Shaping an antibody interface against a Pseudomonas DUF1127 protein

The starting design is an antibody Fv that sits against the helices of a DUF1127 domain-containing protein from Pseudomonas. Structures and outcomes here all come from prediction, and no binding has been measured.

Target sequence: MNRTTAHQLLLLLRRIRYSDPDRAFAQFMRFTGYVDALQDTGAYEAETLRRLDQLGLNAFAQRRGRNLVGE

Starting heavy and light chains: VH: QVHLVQSGSELKKPGASVKVSCKASGYSLSDFVVKWVRQAPGQGLEWMGWIMGRSGNQAYAQGFTGRFVFSLDTSVDTAFLEISSLKTEDTGIYYCATELDNEDLEEYLKSNSSDVWGRGTLVTVSS VL: QSVLTQPPSASGTPGQSVNISCSGSSSIIGGTHLYWYQQLPGTAPKLLIYRGNLRASGVPDRFSGSKSDTSASLAISGLRSEDEADYYCATFDYSTAIWLFGGGTKLTVL

The two are predicted to dock like this:
């Protein structure tokens, strides 16, 4: 993974964690879309893509607060 | 290389409490998310919720708010699920699973740690 | 009940192919994060597929997945007796930040 790609991923992860709560979903979707693009290059192994997805999910989950109720 | 060791089976009466443990071996839970899953006998899997090792931040699925409490003791790398006021419908196998949560992308991508599951703890609630 | 709907059972003979379906609303299935788990008898679940079609490490290529806006499918070709297990689709619910499982499908290999 080149330094430019790694830097962009870190920026997007920090935006998920530290942006306003009402913007966290949009930043998460931007991160997810970036990983979609990495998958489309064919240059990354499936396990790498899975781990990137987990980082984004964990960052977003932390923004949703404590009392998360279905529906 | 790394694995989760869950506490042994529990036999309880309705109204009692139980505390299931999930000990990480070979790594520190402070860098992990711990997820909990229930499976009633002959039934499917249910995500109960999660707790973050670094912050203690946690969430519970609908139906698991109230009597179900997640906690961590990072000094012994052990996660806990406590169920109070046990009901017979709480009978089932309770799994813990971990996933690495680390902001250091290069360190994270080089890690051999992945989605790890405990073997499950059977909790039986009967009169 | 489950917002992800799976048939309760499926069956096939060794060497055949089977498909296991998973359906739900586009807000649940239409996202990127769709997973399949295998649970062998008496064991913890194991991740097979993520992103609807990517195989987890060590999963043979006879397991494959596909996804549309409201449905997903797990295909198992060259069916073997060791494939007899329960199979669950799963997704991440963005509104609750909790994972959801489908109801599960018991696969019998005759």

Residues are numbered sequentially along each chain, without an antibody numbering scheme. The heavy-chain CDR-H3 loop reaches target L9, R17 and the helix around R51, while CDR-H2 lies against target N58, A61 and Q62. The light chain covers target F25, F28, L57 and F60, along with polar residues near D53. Each mutant is compared with the parent sequence, the best design up to that point.

The first mutant is light-chain F92→R/Y94→A. In CDR-L3, F92 touches target L57 and F60, and Y94 touches target F25 and F28. Predicted affinity falls sharply, and the parent sequence stays. The arginine keeps only L57 and the alanine only F25. Trading two rings for a charge and a methyl group probably leaves this hydrophobic surface poorly covered.

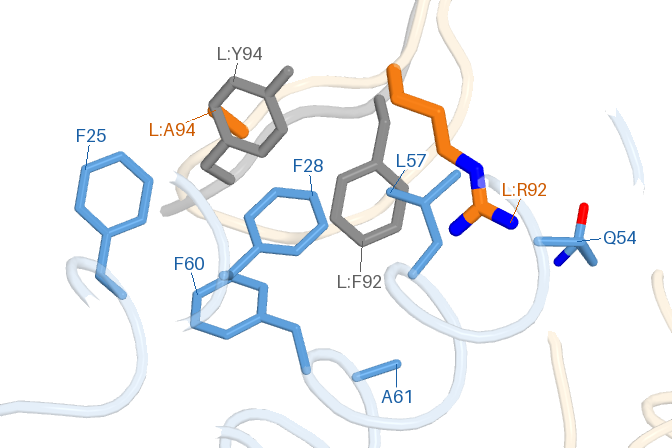
Light-chain F92→R/Y94→A near target F25, F28, L57 and F60, with old side chains gray, new ones orange and target residues blue. The close-ups each come from a single predicted structure, whose polar contacts are dashed; the text counts only contacts that most of the models share.

Heavy-chain S111→Y/light-chain H33→I alters a serine whose backbone hydrogen-bonds to target R51 and a histidine touching target F28, T32, D53 and L57. The mutant scores level with the parent sequence and is set aside. The backbone bond survives, as it needs no particular side chain. Isoleucine retains D53 and L57, suggesting that the other histidine contacts are dispensable.

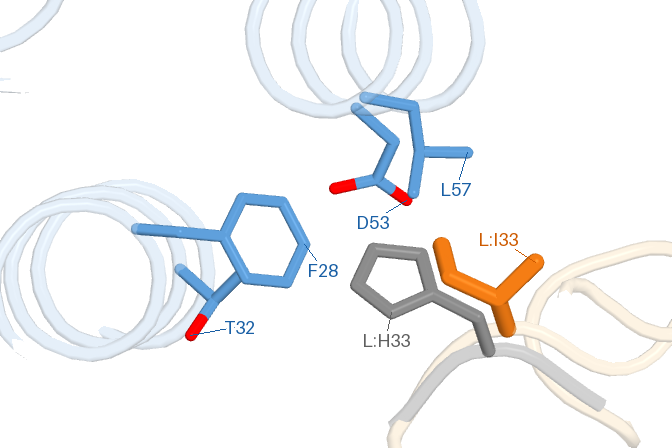
Light-chain H33→I beside target F28, T32, D53 and L57.

In light-chain R55→E/Y94→D, the arginine only grazes target A46, while the tyrosine rests on target F25 and F28. The modelled interface deteriorates, so neither change is kept. Glutamate remains peripheral, and aspartate loses F28. A carboxylate among phenylalanines is the likelier cause, since it gives up water without gaining a charged partner.

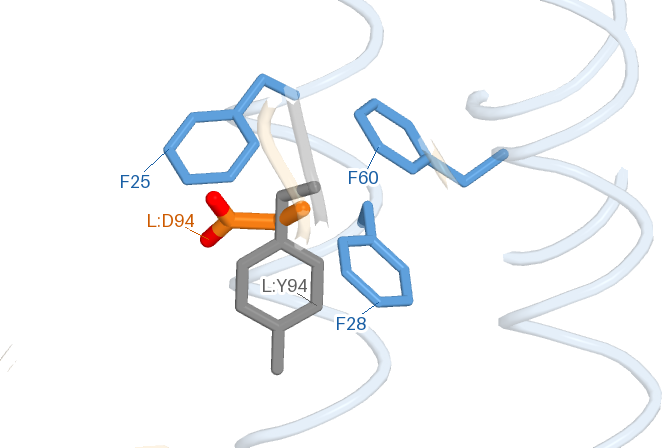
Light-chain Y94→D with target F25, F28 and F60.

Heavy-chain M52→F/L105→P replaces a methionine lying against target N58 and Q62 and a leucine touching target A6 and L9. Predicted affinity rises, and this becomes the parent sequence. Phenylalanine adds target A61, while proline meets target L9, L10 and L13. The flat aromatic ring may fit the helix better, and proline may stiffen CDR-H3 against the leucines, but their contributions cannot be separated.

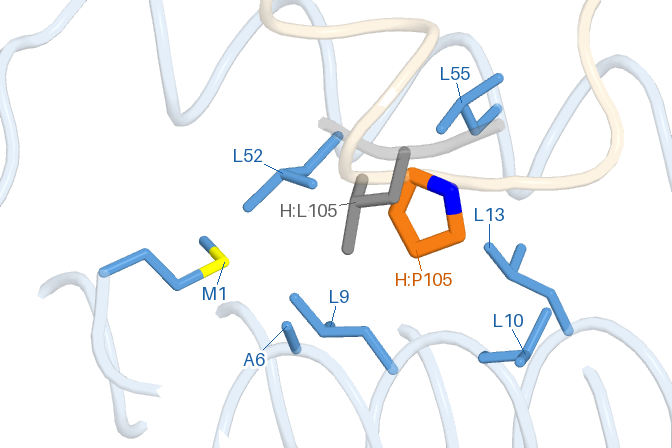
Heavy-chain L105→P among target A6, L9, L10 and L13.

Next comes heavy-chain Y108→I/light-chain T96→L. The tyrosine lies along target R51 and L55 and bonds to R51 through its backbone, while the threonine brushes target L68. Predicted affinity holds steady, and the parent sequence stands. Isoleucine keeps the backbone bond and L55, and the leucine finds no lasting partner. An aliphatic side chain seems adequate at heavy-chain 108.

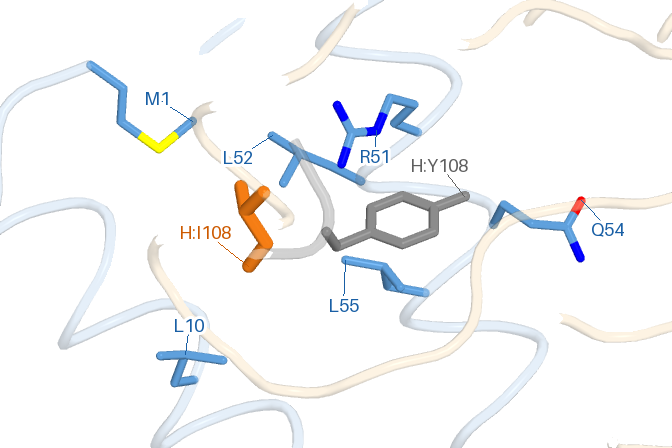
Heavy-chain Y108→I near target R51 and L55.

Heavy-chain E99→H/light-chain Y50→D changes two neighbors of target R50. The glutamate forms a salt bridge with it and touches target Q54, while the framework tyrosine rests on it and hydrogen-bonds to the backbone of target A46 and E47. This mutant scores below the parent sequence and is dropped. Histidine gives up the bridge but bonds to target N58. Aspartate loses the backbone bonds and sits near target D53, where like charges probably repel.

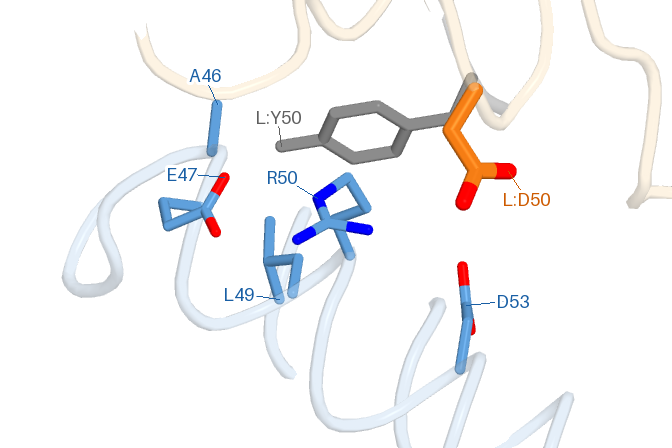
Light-chain Y50→D with target A46, E47, R50 and D53.

Heavy-chain E99→R/S114→M replaces the same bridging glutamate and a serine at the fringe of target R50. The mutant scores far below the parent sequence, which is retained. No reliable binding arrangement emerges, so new contacts cannot be read. A long positive side chain facing R50 could bring repulsion and crowding, though the methionine may also contribute.

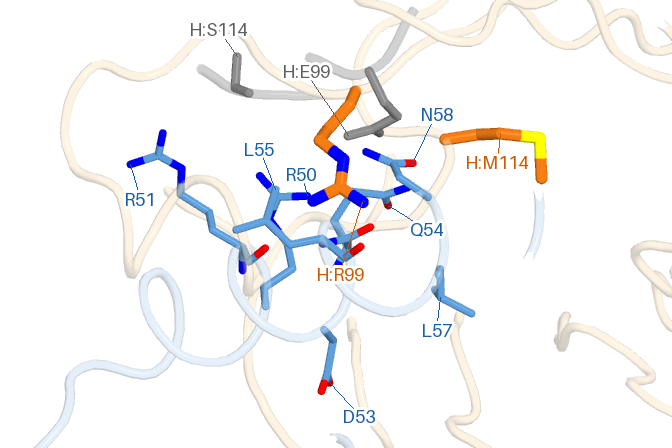
Heavy-chain E99→R/S114→M, overlaid on the parent pose near target R50, Q54 and N58.

Light-chain N53→S/A97→V involves an asparagine that skims target Q39 and an alanine touching target A61. The modelled interface improves, and both changes are carried forward. Serine makes no steady contact, whereas valine reaches target F60, A61 and R64. Better filling of this shallow site by a branched side chain is a plausible reason, although valine is not tested alone.

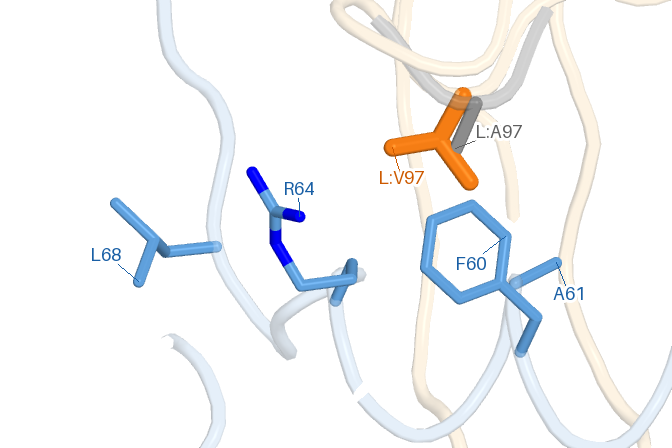
Light-chain A97→V against target F60, A61 and R64.

Heavy-chain E99→A/E106→A removes the glutamate paired with target R50 and another touching target A6. Predicted affinity is essentially unchanged, and the parent sequence stays. A99 still touches target Q54, A106 hardly reaches A6, and heavy-chain D115 takes over the bridge to R50. The original bridge thus appears replaceable, and its loss alone is unlikely to explain the histidine and arginine mutants.

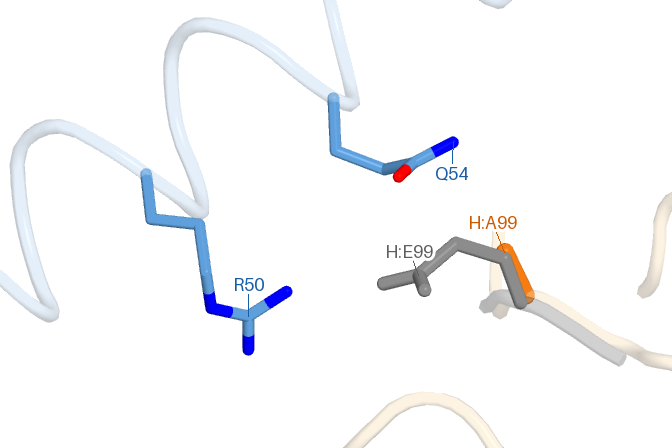
Heavy-chain E99→A near target R50 and Q54.

In light-chain Y50→R/F92→V, the tyrosine bonds to the backbone of target A46 and E47, and the phenylalanine covers target L57 and F60. Predicted affinity falls, and the mutant is discarded. Arginine loses those bonds and merely grazes target Q54, while valine no longer reaches F60. Either loss could matter, as could placing a positive charge near target R50.

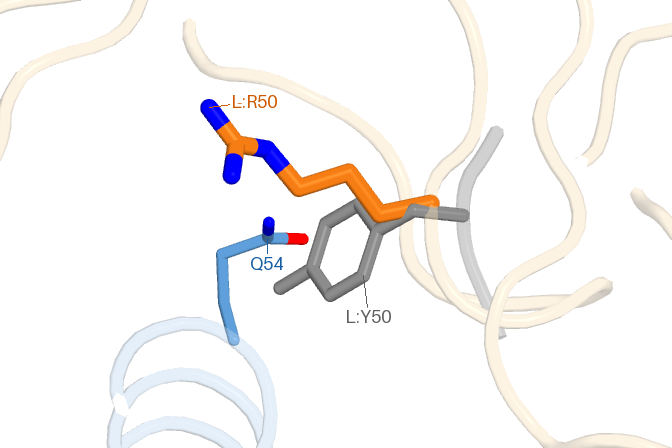
Light-chain Y50→R near target Q54, with the parent overlaid on the mutant pose.

Heavy-chain Q58→L/light-chain V97→T alters a glutamine joined backbone to backbone with target R66, and the valine against target F60, A61 and R64. The two sequences score about alike, so the parent sequence remains. Leucine preserves the bond and adds target L68. Threonine keeps the valine's contacts, suggesting that shape matters more here than strict hydrophobicity.

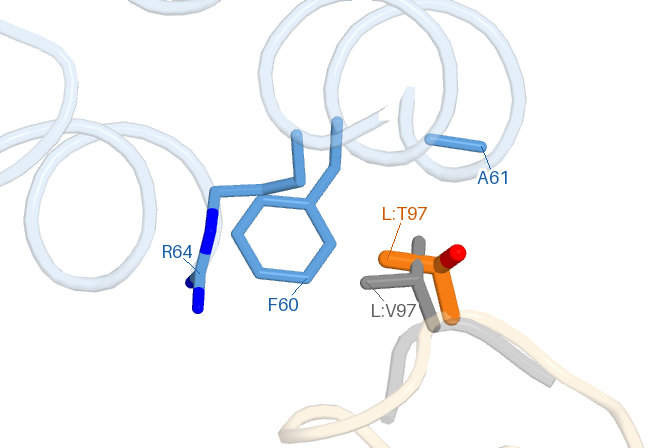
Light-chain V97→T beside target F60, A61 and R64.

Heavy-chain P105→L/light-chain H33→S replaces the proline on target L9, L10 and L13 and the histidine on target F28, D53 and L57. The modelled interface deteriorates, and the changes are not kept. Leucine returns to target A6 and L9, serine scarcely reaches D53, and salt bridges to target R17 and R50 disappear. Proline may help position the loop, but serine may also be too small for a site where isoleucine was tolerated.

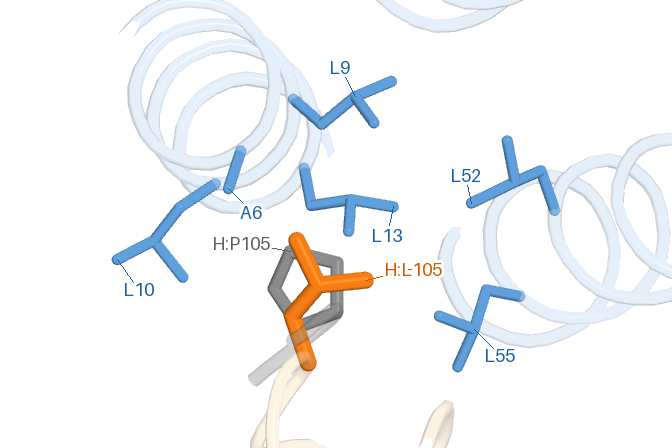
Heavy-chain P105→L with target A6, L9, L10 and L13.

Heavy-chain N102→D/light-chain R51→S changes an asparagine whose backbone bonds to target R17, and an arginine that forms salt bridges with target D36 and D53 and contacts V35 and Q39. The mutant scores above the parent sequence and replaces it. Aspartate only brushes target R17 and L55, and serine touches target R50. Heavy-chain CDR-H2 gains contacts with target Q62, R66 and L68, while heavy-chain E99 loses its bridge. The local contacts do not explain the gain, though a more negative binder may suit this arginine-rich surface.

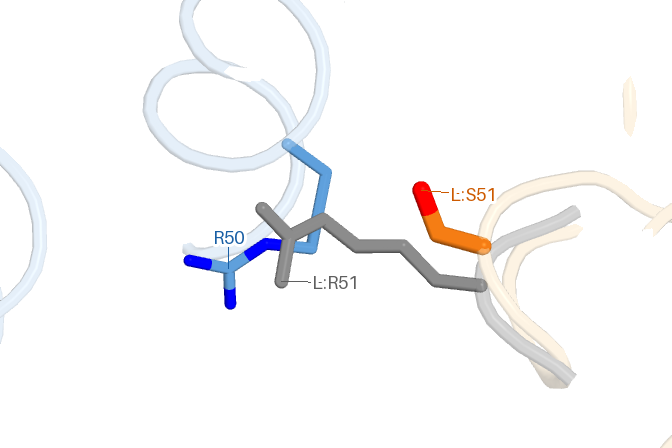
Light-chain R51→S near target R50, with the parent overlaid on the mutant pose.

Light-chain Y35→W/Y94→K replaces a tyrosine hydrogen-bonded to target Q54 and another that now spans target F25, F28, L57 and F60. Predicted affinity falls steeply, leaving the parent sequence in place. The pose shifts, tryptophan has no stable partner, and lysine only skims target F28, T32 and D53. As with alanine and aspartate at light-chain 94, losing the ring probably hurts, although the lost Q54 bond may add to the cost.

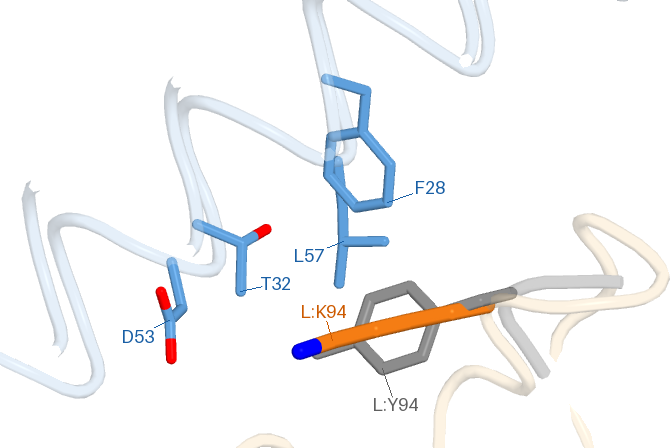
Light-chain Y94→K near target F28, T32, D53 and L57, with the parent overlaid on the mutant pose.

Heavy-chain D102→N/Y108→R alters the aspartate at the edge of target R17 and L55 and the tyrosine along target R51 and L55. The mutant scores far below the parent sequence and is not adopted. Its placement is too uncertain to assign contacts. Earlier parents accommodated asparagine, so suspicion falls on the arginine, which would put a positive charge beside target R51.

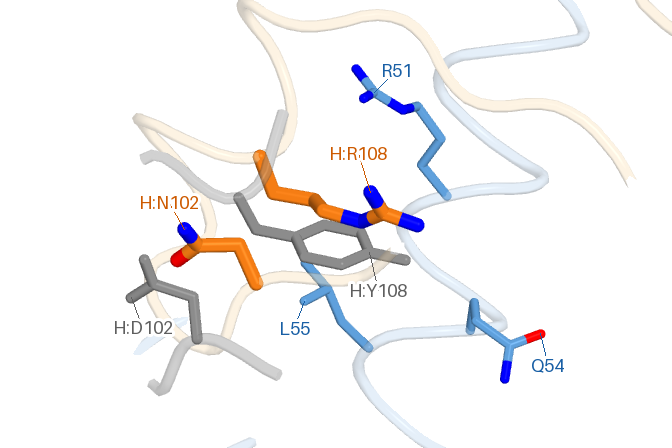
Heavy-chain D102→N/Y108→R near target R51, Q54 and L55.

In heavy-chain F52→R/light-chain S51→N, the phenylalanine covers target N58, A61 and Q62, and the serine touches target R50. The modelled interface deteriorates severely, so the parent sequence is kept. Arginine bonds to Q62 but loses N58 and A61 and approaches target R17, while asparagine only grazes target D36, Q39 and D53. Repulsion and poorer packing probably outweigh the new hydrogen bond.

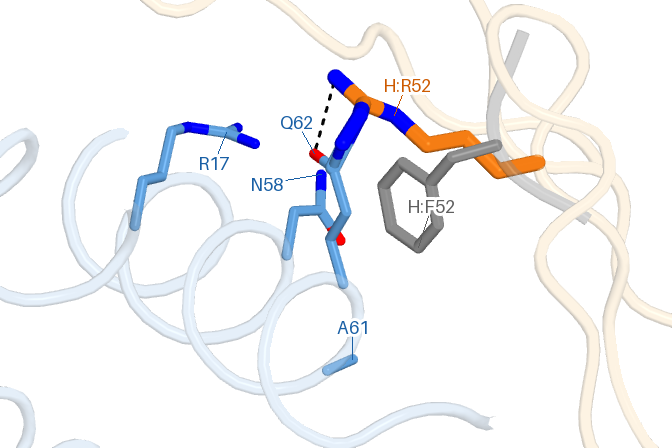
Heavy-chain F52→R with target R17, N58, A61 and Q62.

Heavy-chain F52→W/Y108→G changes the rings lying against target N58, A61 and Q62 and against target R51 and L55. Predicted affinity drops greatly, and the parent sequence stands. The model finds no dependable pose. Tryptophan may be too bulky, or glycine may uncover L55 and loosen CDR-H3, and the pair cannot distinguish these causes.

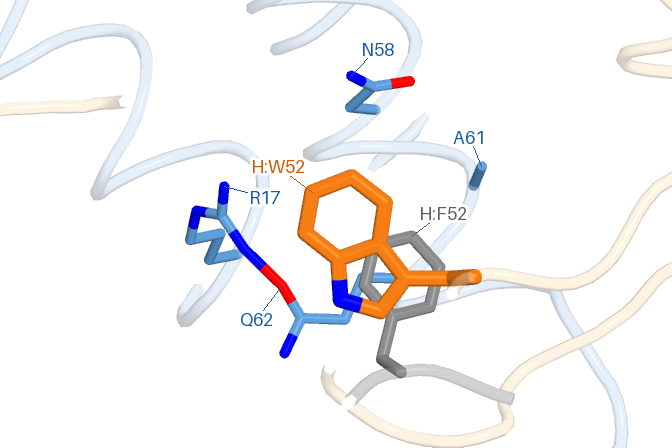
Heavy-chain F52→W near target R17, N58, A61 and Q62.

The best design carries heavy-chain M52→F/N102→D/L105→P and light-chain R51→S/N53→S/A97→V. It scores far above the starting design, and its interface is predicted with confidence.

Final heavy and light chains: VH: QVHLVQSGSELKKPGASVKVSCKASGYSLSDFVVKWVRQAPGQGLEWMGWIFGRSGNQAYAQGFTGRFVFSLDTSVDTAFLEISSLKTEDTGIYYCATELDDEDPEEYLKSNSSDVWGRGTLVTVSS VL: QSVLTQPPSASGTPGQSVNISCSGSSSIIGGTHLYWYQQLPGTAPKLLIYSGSLRASGVPDRFSGSKSDTSASLAISGLRSEDEADYYCATFDYSTVIWLFGGGTKLTVL

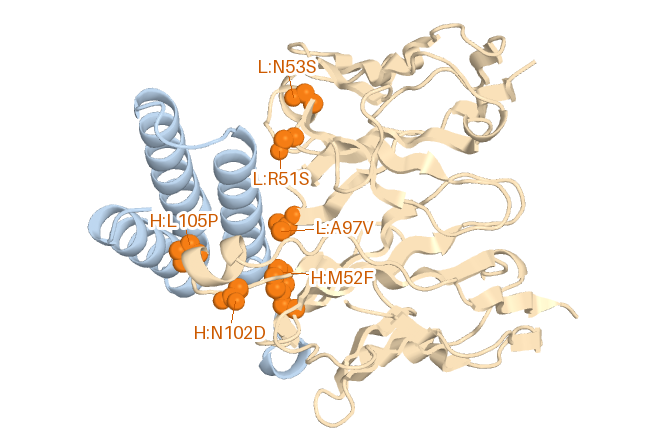
The final complex, with the target pale blue, the binder pale orange and side chains that differ from the start as orange spheres.

The predictions favor a binder that covers this target's hydrophobic patches closely. Aromatic residues at light-chain 92 and 94 suit target F25, F28, L57 and F60, with a small branched residue at light-chain 97 beside A61. Phenylalanine at heavy-chain 52 fits target N58, A61 and Q62, and proline at heavy-chain 105 fits target L9, L10 and L13. Tyrosine or isoleucine serves at heavy-chain 108, and histidine or isoleucine at light-chain 33.

Among polar residues, the predictions favor retaining tyrosine at light-chain 35 and 50, and the best design keeps heavy-chain D101 and E103 facing target R17. The salt bridges from heavy-chain 99 and light-chain 51 appear dispensable. Because every change was tested in a pair, these preferences are inferences. On that basis, the predictions argue against positive charges near target R17, R50 and R51, a carboxylate at light-chain 50 beside target D53, and small or charged replacements for the rings that cover the hydrophobic patches.